Editing a minibinder against a Paenibacillus flagellar protein

The target is a flagellar protein from Paenibacillus, or possibly one domain of it. Its site combines a helix bearing both hydrophobic and charged side chains, a neighbouring patch of loops, another helix and a stretch near the N-terminus.

Target sequence: MSLNVVNCYRCGKIHIKNSYNMCPNCIKEVEQQYLKCTEYLRQNKQCTLQELSDATGVPVNVITKFIREGRISIRSNPNVVYHCEVCGTDIREGTICESCRARLAKEASHIQEDEKRRLAQQQQENNASYNIKDRLKDRLK

Starting minibinder, 82 residues: SEFIELFVEFLFYHESFDSAGEFMYALAEFIREYGGSLEEYERAFRLLARFVDEEKREYVEEMYRDFMYVFRYVMEERRRNQ

Here is the predicted structure of the unmutated complex.
Amino acid sequence: MSLNVVNCYRCGKIHIKNSYNMCPNCIKEVEQQYLKCTEYLRQNKQCTLQELSDATGVPVNVITKFIREGRISIRSNPNVVYHCEVCGTDIREGTICESCRARLAKEASHIQEDEKRRLAQQQQENNASYNIKDRLKDRLK
Amino acid sequence: SEFIELFVEFLFYHESFDSAGEFMYALAEFIREYGGSLEEYERAFRLLARFVDEEKREYVEEMYRDFMYVFRYVMEERRRNQ
């Protein structure tokens, strides 16, 4: 095992490489944020996301990340919601609402079919263009 | 396709990361686990660019540059391990 030092991707401090890719202080800080949120949610079933953030000092985006990753559960906290990344409607799981997910799936299908048509057409156009350029070069000489 | 949807959702998921380092680490893990061709990833970024508001397109370009760096890194890593 080599004794390599790397920069913490969260704060930039040099530390001995580990599986977290973070310095020990940042590891401790993230763990403390998680514990504060979990304890507050357990004791305050009716809190909102903003109230949880204000009480714990943990930013809303960090709390949202914990929820999205499944590190903390809001199953018992009905008033905790966050927003769809696309349309802003309230959701309690995932990153985008079901409506936006359906639209994304539909557009992904269209792009894949369009790409297949474009590549086939491009090869035909490239072949035609190549042949035309060869013939024109011969005639214009 | 299911790969393009999965990757675009992964990108939305990581919008809330605190740092570029966390995002790049997550990208590397995604590429190692799910594979995917460069062409498939490029289609996903084109879809994302069309799907988000115009003001977020600069951010999508930034993500694409980070992705390209990580993709090359993972591909070179694979080459060394063969």

At the start, binder V8, L47 and F51 gather around target L104, while binder F12 rests on the loop patch. Structures and changes in binding all come from computation, and none is measured. Each step edits the working design, the best so far, and its edits carry forward only if it ranks better.

What does E9K do in the binder's first helix? It ranks worse. The glutamate forms a salt bridge with target R101, whereas the lysine variant cannot be placed reliably on the target. Repulsion between lysine and arginine is a likely cause.

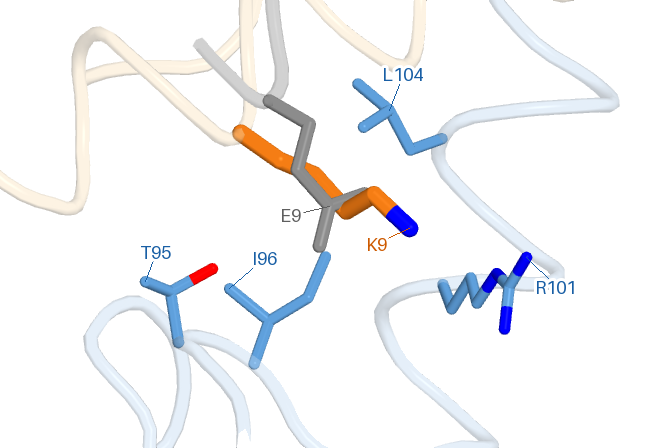
E9K beside target I96, R101 and L104, with the old side chain gray, the new one orange and target residues blue. In every panel, a dashed line is a polar contact in that particular model; the text goes by what most predictions agree on, which may be fewer bonds.

How does Y13R+R46G+F51W fare? Predicted affinity is lower. Binder Y13 lies against target R68, E69 and T95, and binder F51 against target V86, R103, L104 and E107, while R46 has no lasting partner. The variant has no dependable bound structure. Charge repulsion, a helix loosened by glycine or an oversized tryptophan could each contribute.

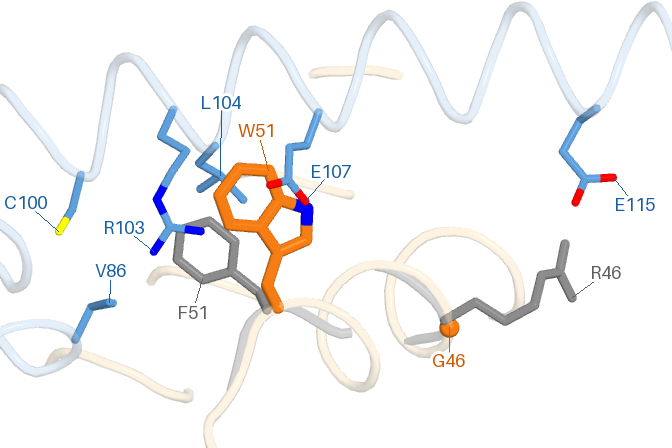
F51W+R46G laid onto the earlier pose, with target V86, L104, E107 and E115.

What comes of F12Y+F51I? The design is predicted to bind worse. Both binder phenylalanines touch target V86, with F12 also covering target E85, T95 and I96. The variant's placement is uncertain, so it is unclear whether the added hydroxyl or the smaller, branched isoleucine suits this surface less.

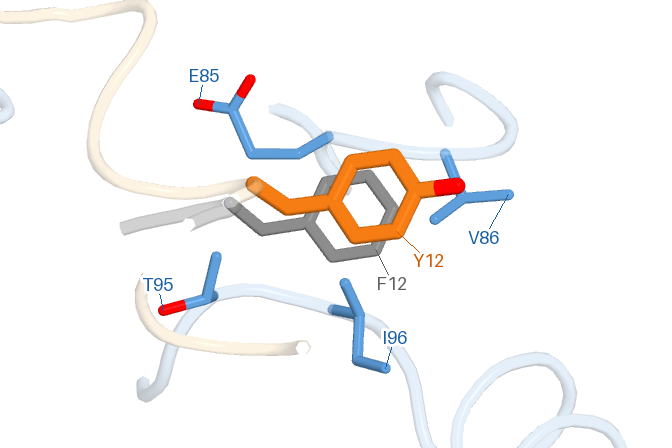
F12Y among target E85, V86, T95 and I96.

What about E2N, near the binder's N-terminus? This edit is expected to enhance affinity, and it is kept. Glutamate has no steady contact here, but asparagine sits against target A108 and hydrogen bonds to its backbone and to target Q112. An amide can donate hydrogen bonds where a carboxylate cannot, which may explain the gain.

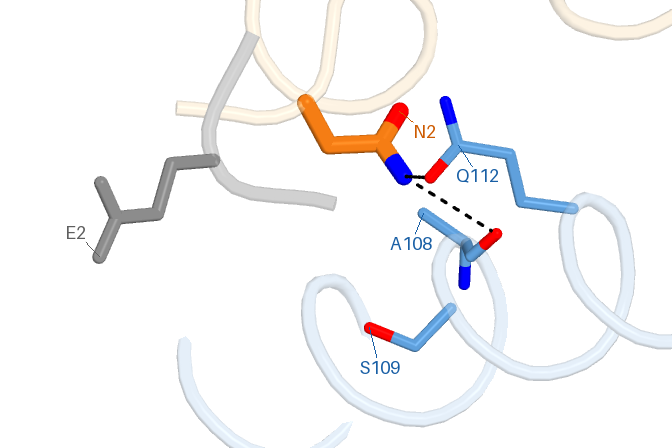
E2N with target A108, S109 and Q112.

Where does E5F+G21Y+D53R rank? Higher, so all three edits enter the working design. Binder F5 keeps the glutamate's contacts with target L104 and A105 and adds R101. In the second helix, binder Y21 reaches target Y9 and G12, where glycine held nothing. Binder R53, unlike the aspartate, grazes the target around E85, which also gains a salt bridge from binder K56. Added aromatic surface and better charge matching may both help, but the credit cannot be divided.

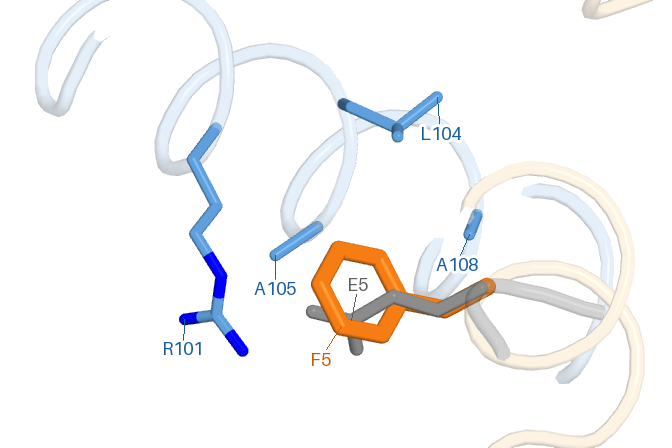
E5F with target R101, L104, A105 and A108.

What happens with F51M+V52I, at the end of the third helix? Predicted affinity is higher, and the pair carries forward. Methionine retains the ring's contacts with target V86, R103 and L104 but leaves E107. Isoleucine, like valine, only brushes the target. Nearby, binder R53 now makes a backbone-to-backbone hydrogen bond with target E85, suggesting that the pair lets this loop settle closer.

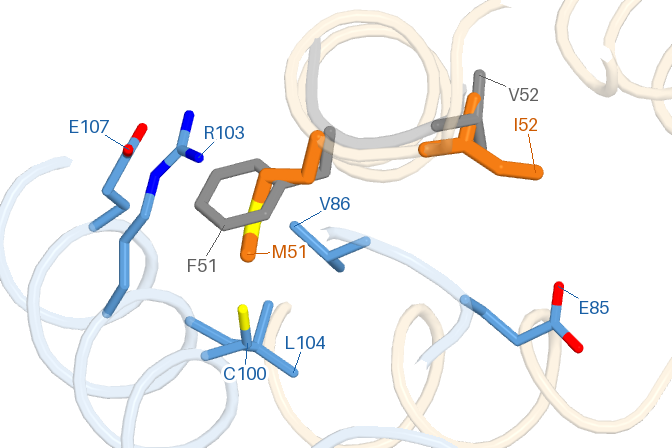
F51M+V52I with target E85, V86, R103 and L104.

How does R43H+R50W+I52K compare? It ranks far worse. Binder R43 and R50 form salt bridges with target E115 and E107, respectively, and I52 sits lightly by target E85 and V86. No trustworthy complex emerges for the variant. Removing both positive charges from opposite an acidic stretch of helix is a plausible cause, though the new lysine may share the blame.

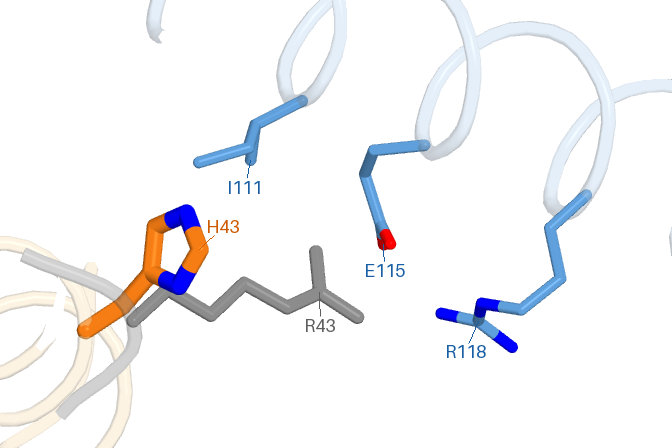
R43H laid onto the earlier pose, with target I111, E115 and R118.

What is the effect of F5L+Y13E+Y21E? It is expected to reduce affinity. Binder L5 holds target R101 and L104 but loses A105. Binder E13 gives up the tyrosine's contact with target R68, which also loses a hydrogen bond from binder S16, while binder E21 still meets target Y9. Shedding three aromatic rings probably thins the packing.

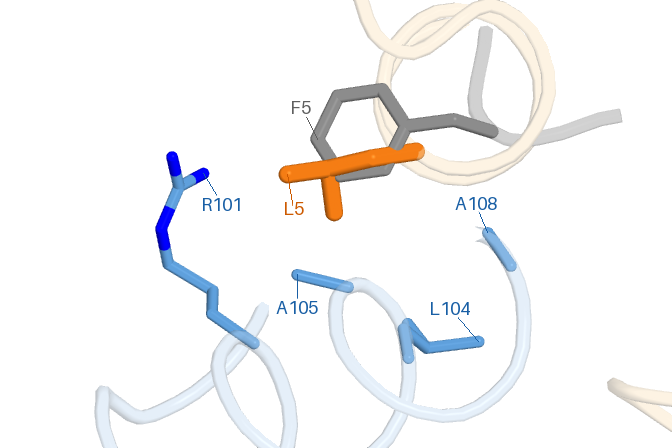
F5L with target R101, L104, A105 and A108.

What about E9Y+E22K? The variant is predicted to bind far worse. In the working design, binder E9 pairs with target R101, and binder E22 pairs with target K65 while leaning on target Y9. Both acids disappear, and the variant finds no reliable position. A lysine facing target K65 may be especially costly, but it is not tested alone.

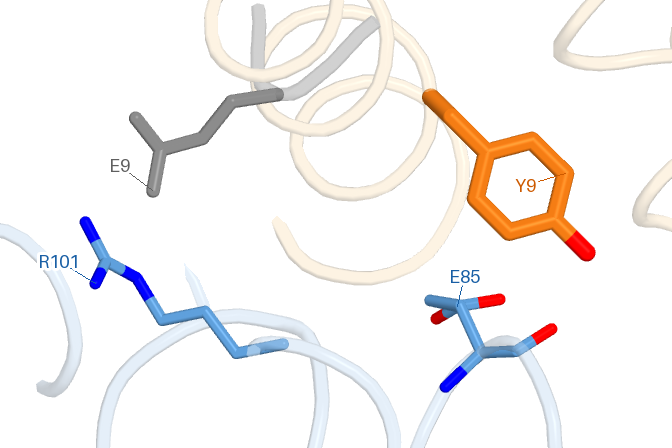
E9Y laid onto the earlier pose, with target E85 and R101.

How does F5M+R43L+R50K turn out? It ranks lower. Methionine trades target R101 for A108, and binder N2 and I4 lose their hold on that alanine. Leucine lies against target I111 and E115 without the arginine's salt bridge, although binder R46 supplies one instead. Lysine preserves the bridge to target E107. The losses near the binder's N-terminus may outweigh the gains.

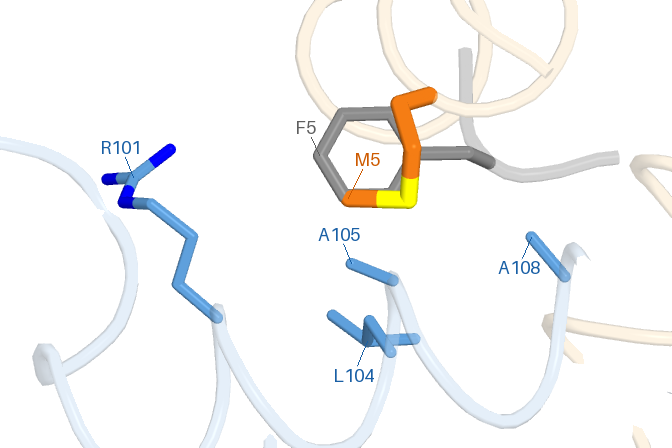
F5M with target R101, L104, A105 and A108.

What does E15Y+R50K do? Predicted affinity is about the same, so the working design stands. Tyrosine removes a negative charge near target E85 but finds no steady partner, and lysine again pairs with target E107. Either positive side chain seems able to serve at binder position 50.

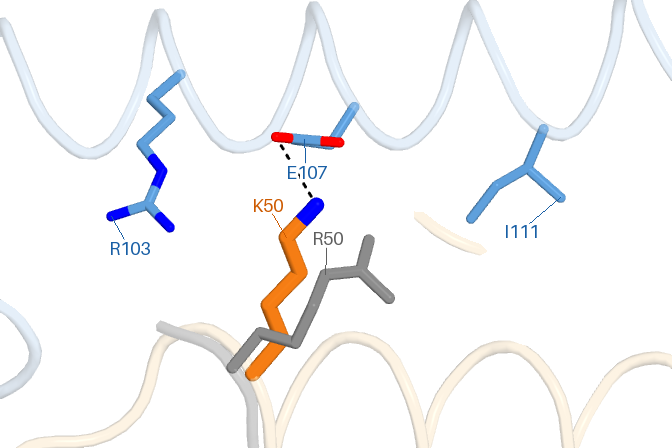
R50K with target R103, E107 and I111.

Where does E9D+E22K land? It ranks far lower. The glutamates bridge to target R101 and K65, and without them the binder has no well-defined placement. Aspartate keeps the charge at binder position 9, so suspicion falls on E22K, shared with E9Y+E22K. Still, aspartate's shorter reach could matter too.

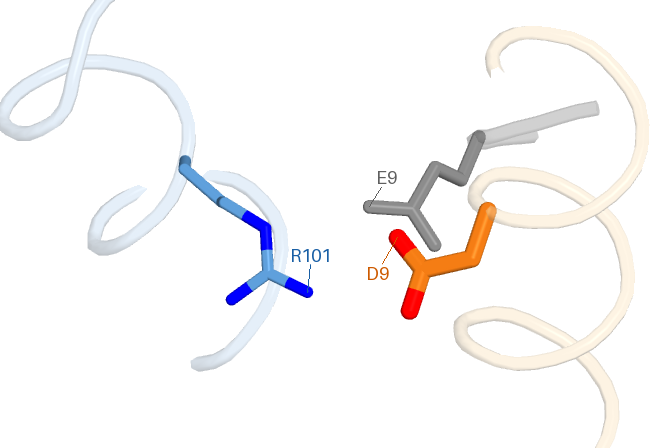
E9D laid onto the earlier pose, with target R101.

What follows from the loop edits E15L+S19A+R53K? They are expected to reduce affinity greatly. Beforehand, binder S19 hydrogen bonds to the backbone of target R10, binder R53 lies along target E85 and V86, and binder E15 sits near that same glutamate. The new contacts cannot be read with confidence. Loss of the serine hydroxyl or of arginine's broad, flat end might be responsible.

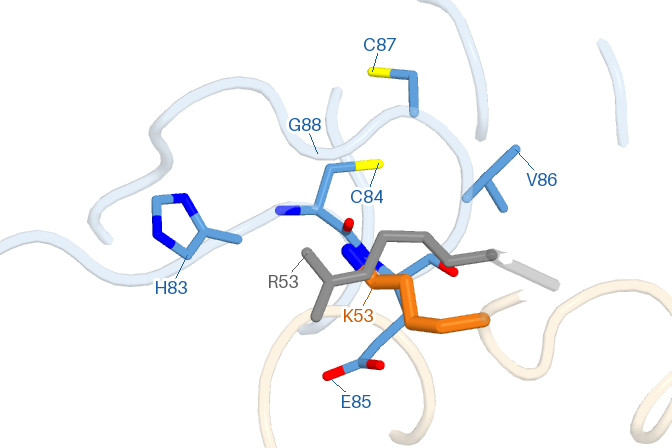
R53K laid onto the earlier pose, with target C84, E85, V86 and G88.

How does E9Q+F12Y fare? Predicted affinity is much lower. Glutamine turns the salt bridge with target R101 into a hydrogen bond, and tyrosine touches target E85, V86, T95 and I96 just as phenylalanine does. Binder E22 also comes near the like-charged target E69. These modest shifts hardly explain so large a drop, though burying the tyrosine hydroxyl could carry a cost, consistent with F12Y+F51I.

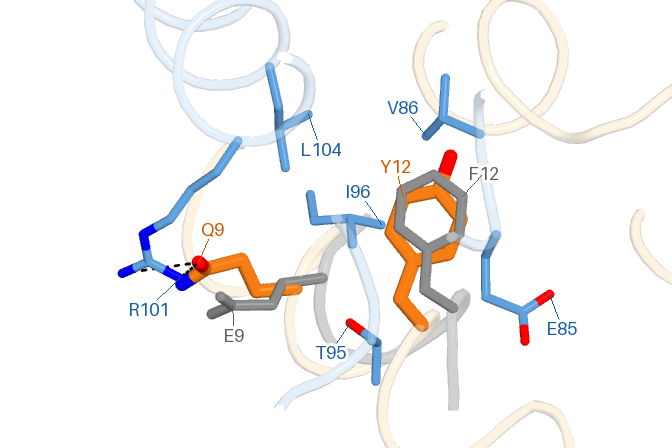
E9Q+F12Y with target E85, V86, T95, I96 and R101.

What happens with E15P+A26H? The design is predicted to bind better, and both edits are kept. Proline makes no steady contact, but it removes the negative charge near target E85 and may stiffen the binder's loop. Histidine just reaches target Y9, which alanine does not. Since E15Y+R50K removed the same charge without benefit, charge relief alone is probably not the explanation.

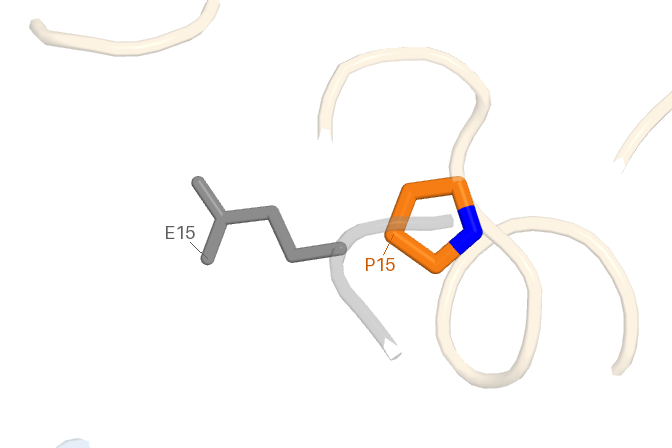
E15P with the old binder laid onto the new pose and no target residue close enough to draw.

What comes of N2M+I52Q? It ranks worse. Methionine loses the asparagine's packing and backbone hydrogen bond at target A108 and merely skims target Q112. Glutamine stays peripheral, but binder M51 leaves target V86 and binder R53 loses its backbone bond to target E85. Either region could account for the decline.

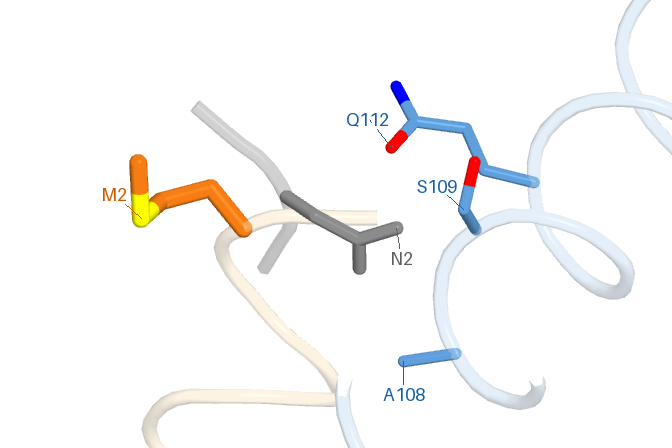
N2M with target A108, S109 and Q112.

What does F5I do alone? It is expected to reduce affinity. Isoleucine keeps target L104 and A105 but exchanges R101 for A108, against which binder N2 no longer rests. A short, branched side chain apparently cannot replace a ring lying along the target's arginine.

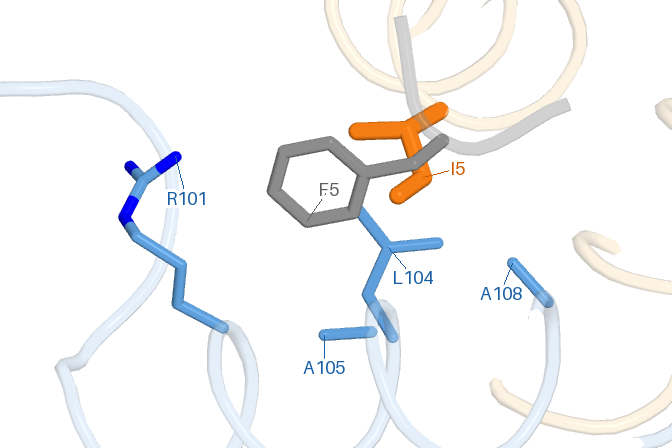
F5I with target R101, L104, A105 and A108.

How does F5Y compare? The ranking is essentially unchanged, and F5 stays. Tyrosine still covers target L104 and A105, and it meets target R101 through a hydrogen bond in place of packing. This suggests that the ring is what counts, with the hydroxyl tolerated.

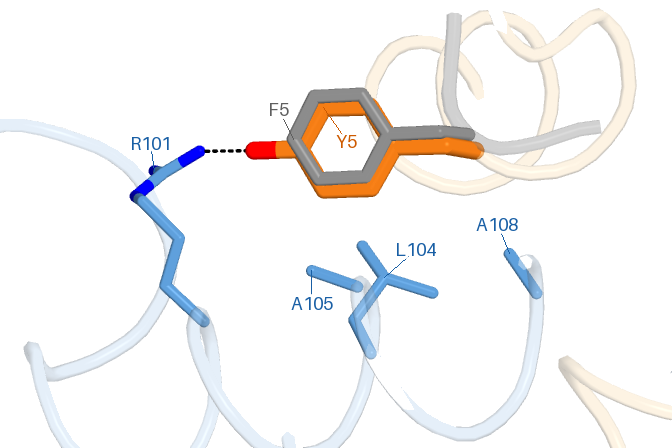
F5Y with target R101, L104, A105 and A108.

What about E9M+Y13A+S16D? Predicted affinity stays about level, and the edits are not kept. Methionine gives up the salt bridge with target R101 but nestles against target I96 and L104. Alanine loses the tyrosine's contact with target R68, while aspartate, replacing an unengaged serine, forms a salt bridge with that arginine and touches target K65. Gains seem to offset losses, so the bridge at binder position 9 appears replaceable in this company.

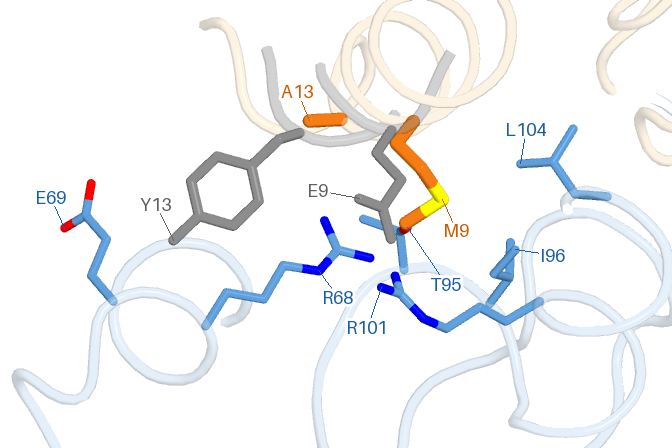
E9M+Y13A with target R68, T95, I96, R101 and L104.

The best design overall carries E2N+E5F+E15P+G21Y+A26H+F51M+V52I+D53R. It ranks far better than the start, and its interface is predicted with confidence.

Final sequence: SNFIFLFVEFLFYHPSFDSAYEFMYHLAEFIREYGGSLEEYERAFRLLARMIREEKREYVEEMYRDFMYVFRYVMEERRRNQ

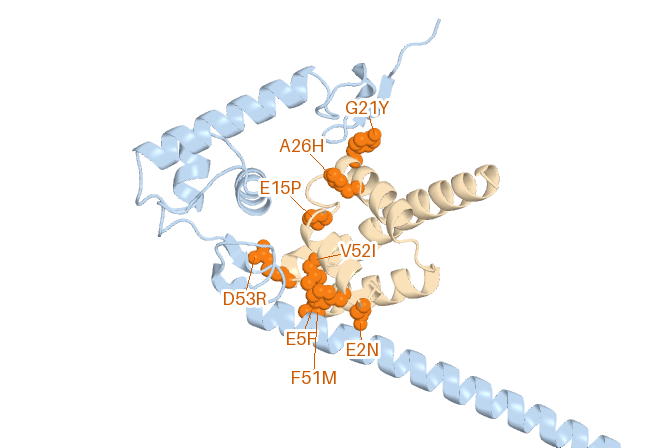
The whole final complex, with the target pale blue, the binder pale orange and side chains that differ from the start as orange spheres.

What does this target want from a binder? The predictions favor a hydrophobic centre, with binder F5, V8, L47 and M51 around target L104, and binder F12 on target V86 and I96. Single edits give the clearest support to an aromatic ring, phenylalanine or tyrosine, at binder position 5, and to asparagine at position 2, bonding to the backbone of target A108. Binder Y21 beside target Y9, binder R53 along target E85, and the M51 with I52 and P15 with H26 pairs are favored only as parts of groups.

Around that centre, the predictions favor complementary charges: acids at binder positions 9, 18 and 22 facing target R101, R68 and K65, and bases at binder positions 43 and 50 facing target E115 and E107, with binder R53 and K56 facing target E85. They argue against lysine at binder position 9 and isoleucine at 5. On the less direct evidence of combined edits, they also disfavor lysine at 22, tyrosine at 12, and removing the positive charges at 43 and 50 together.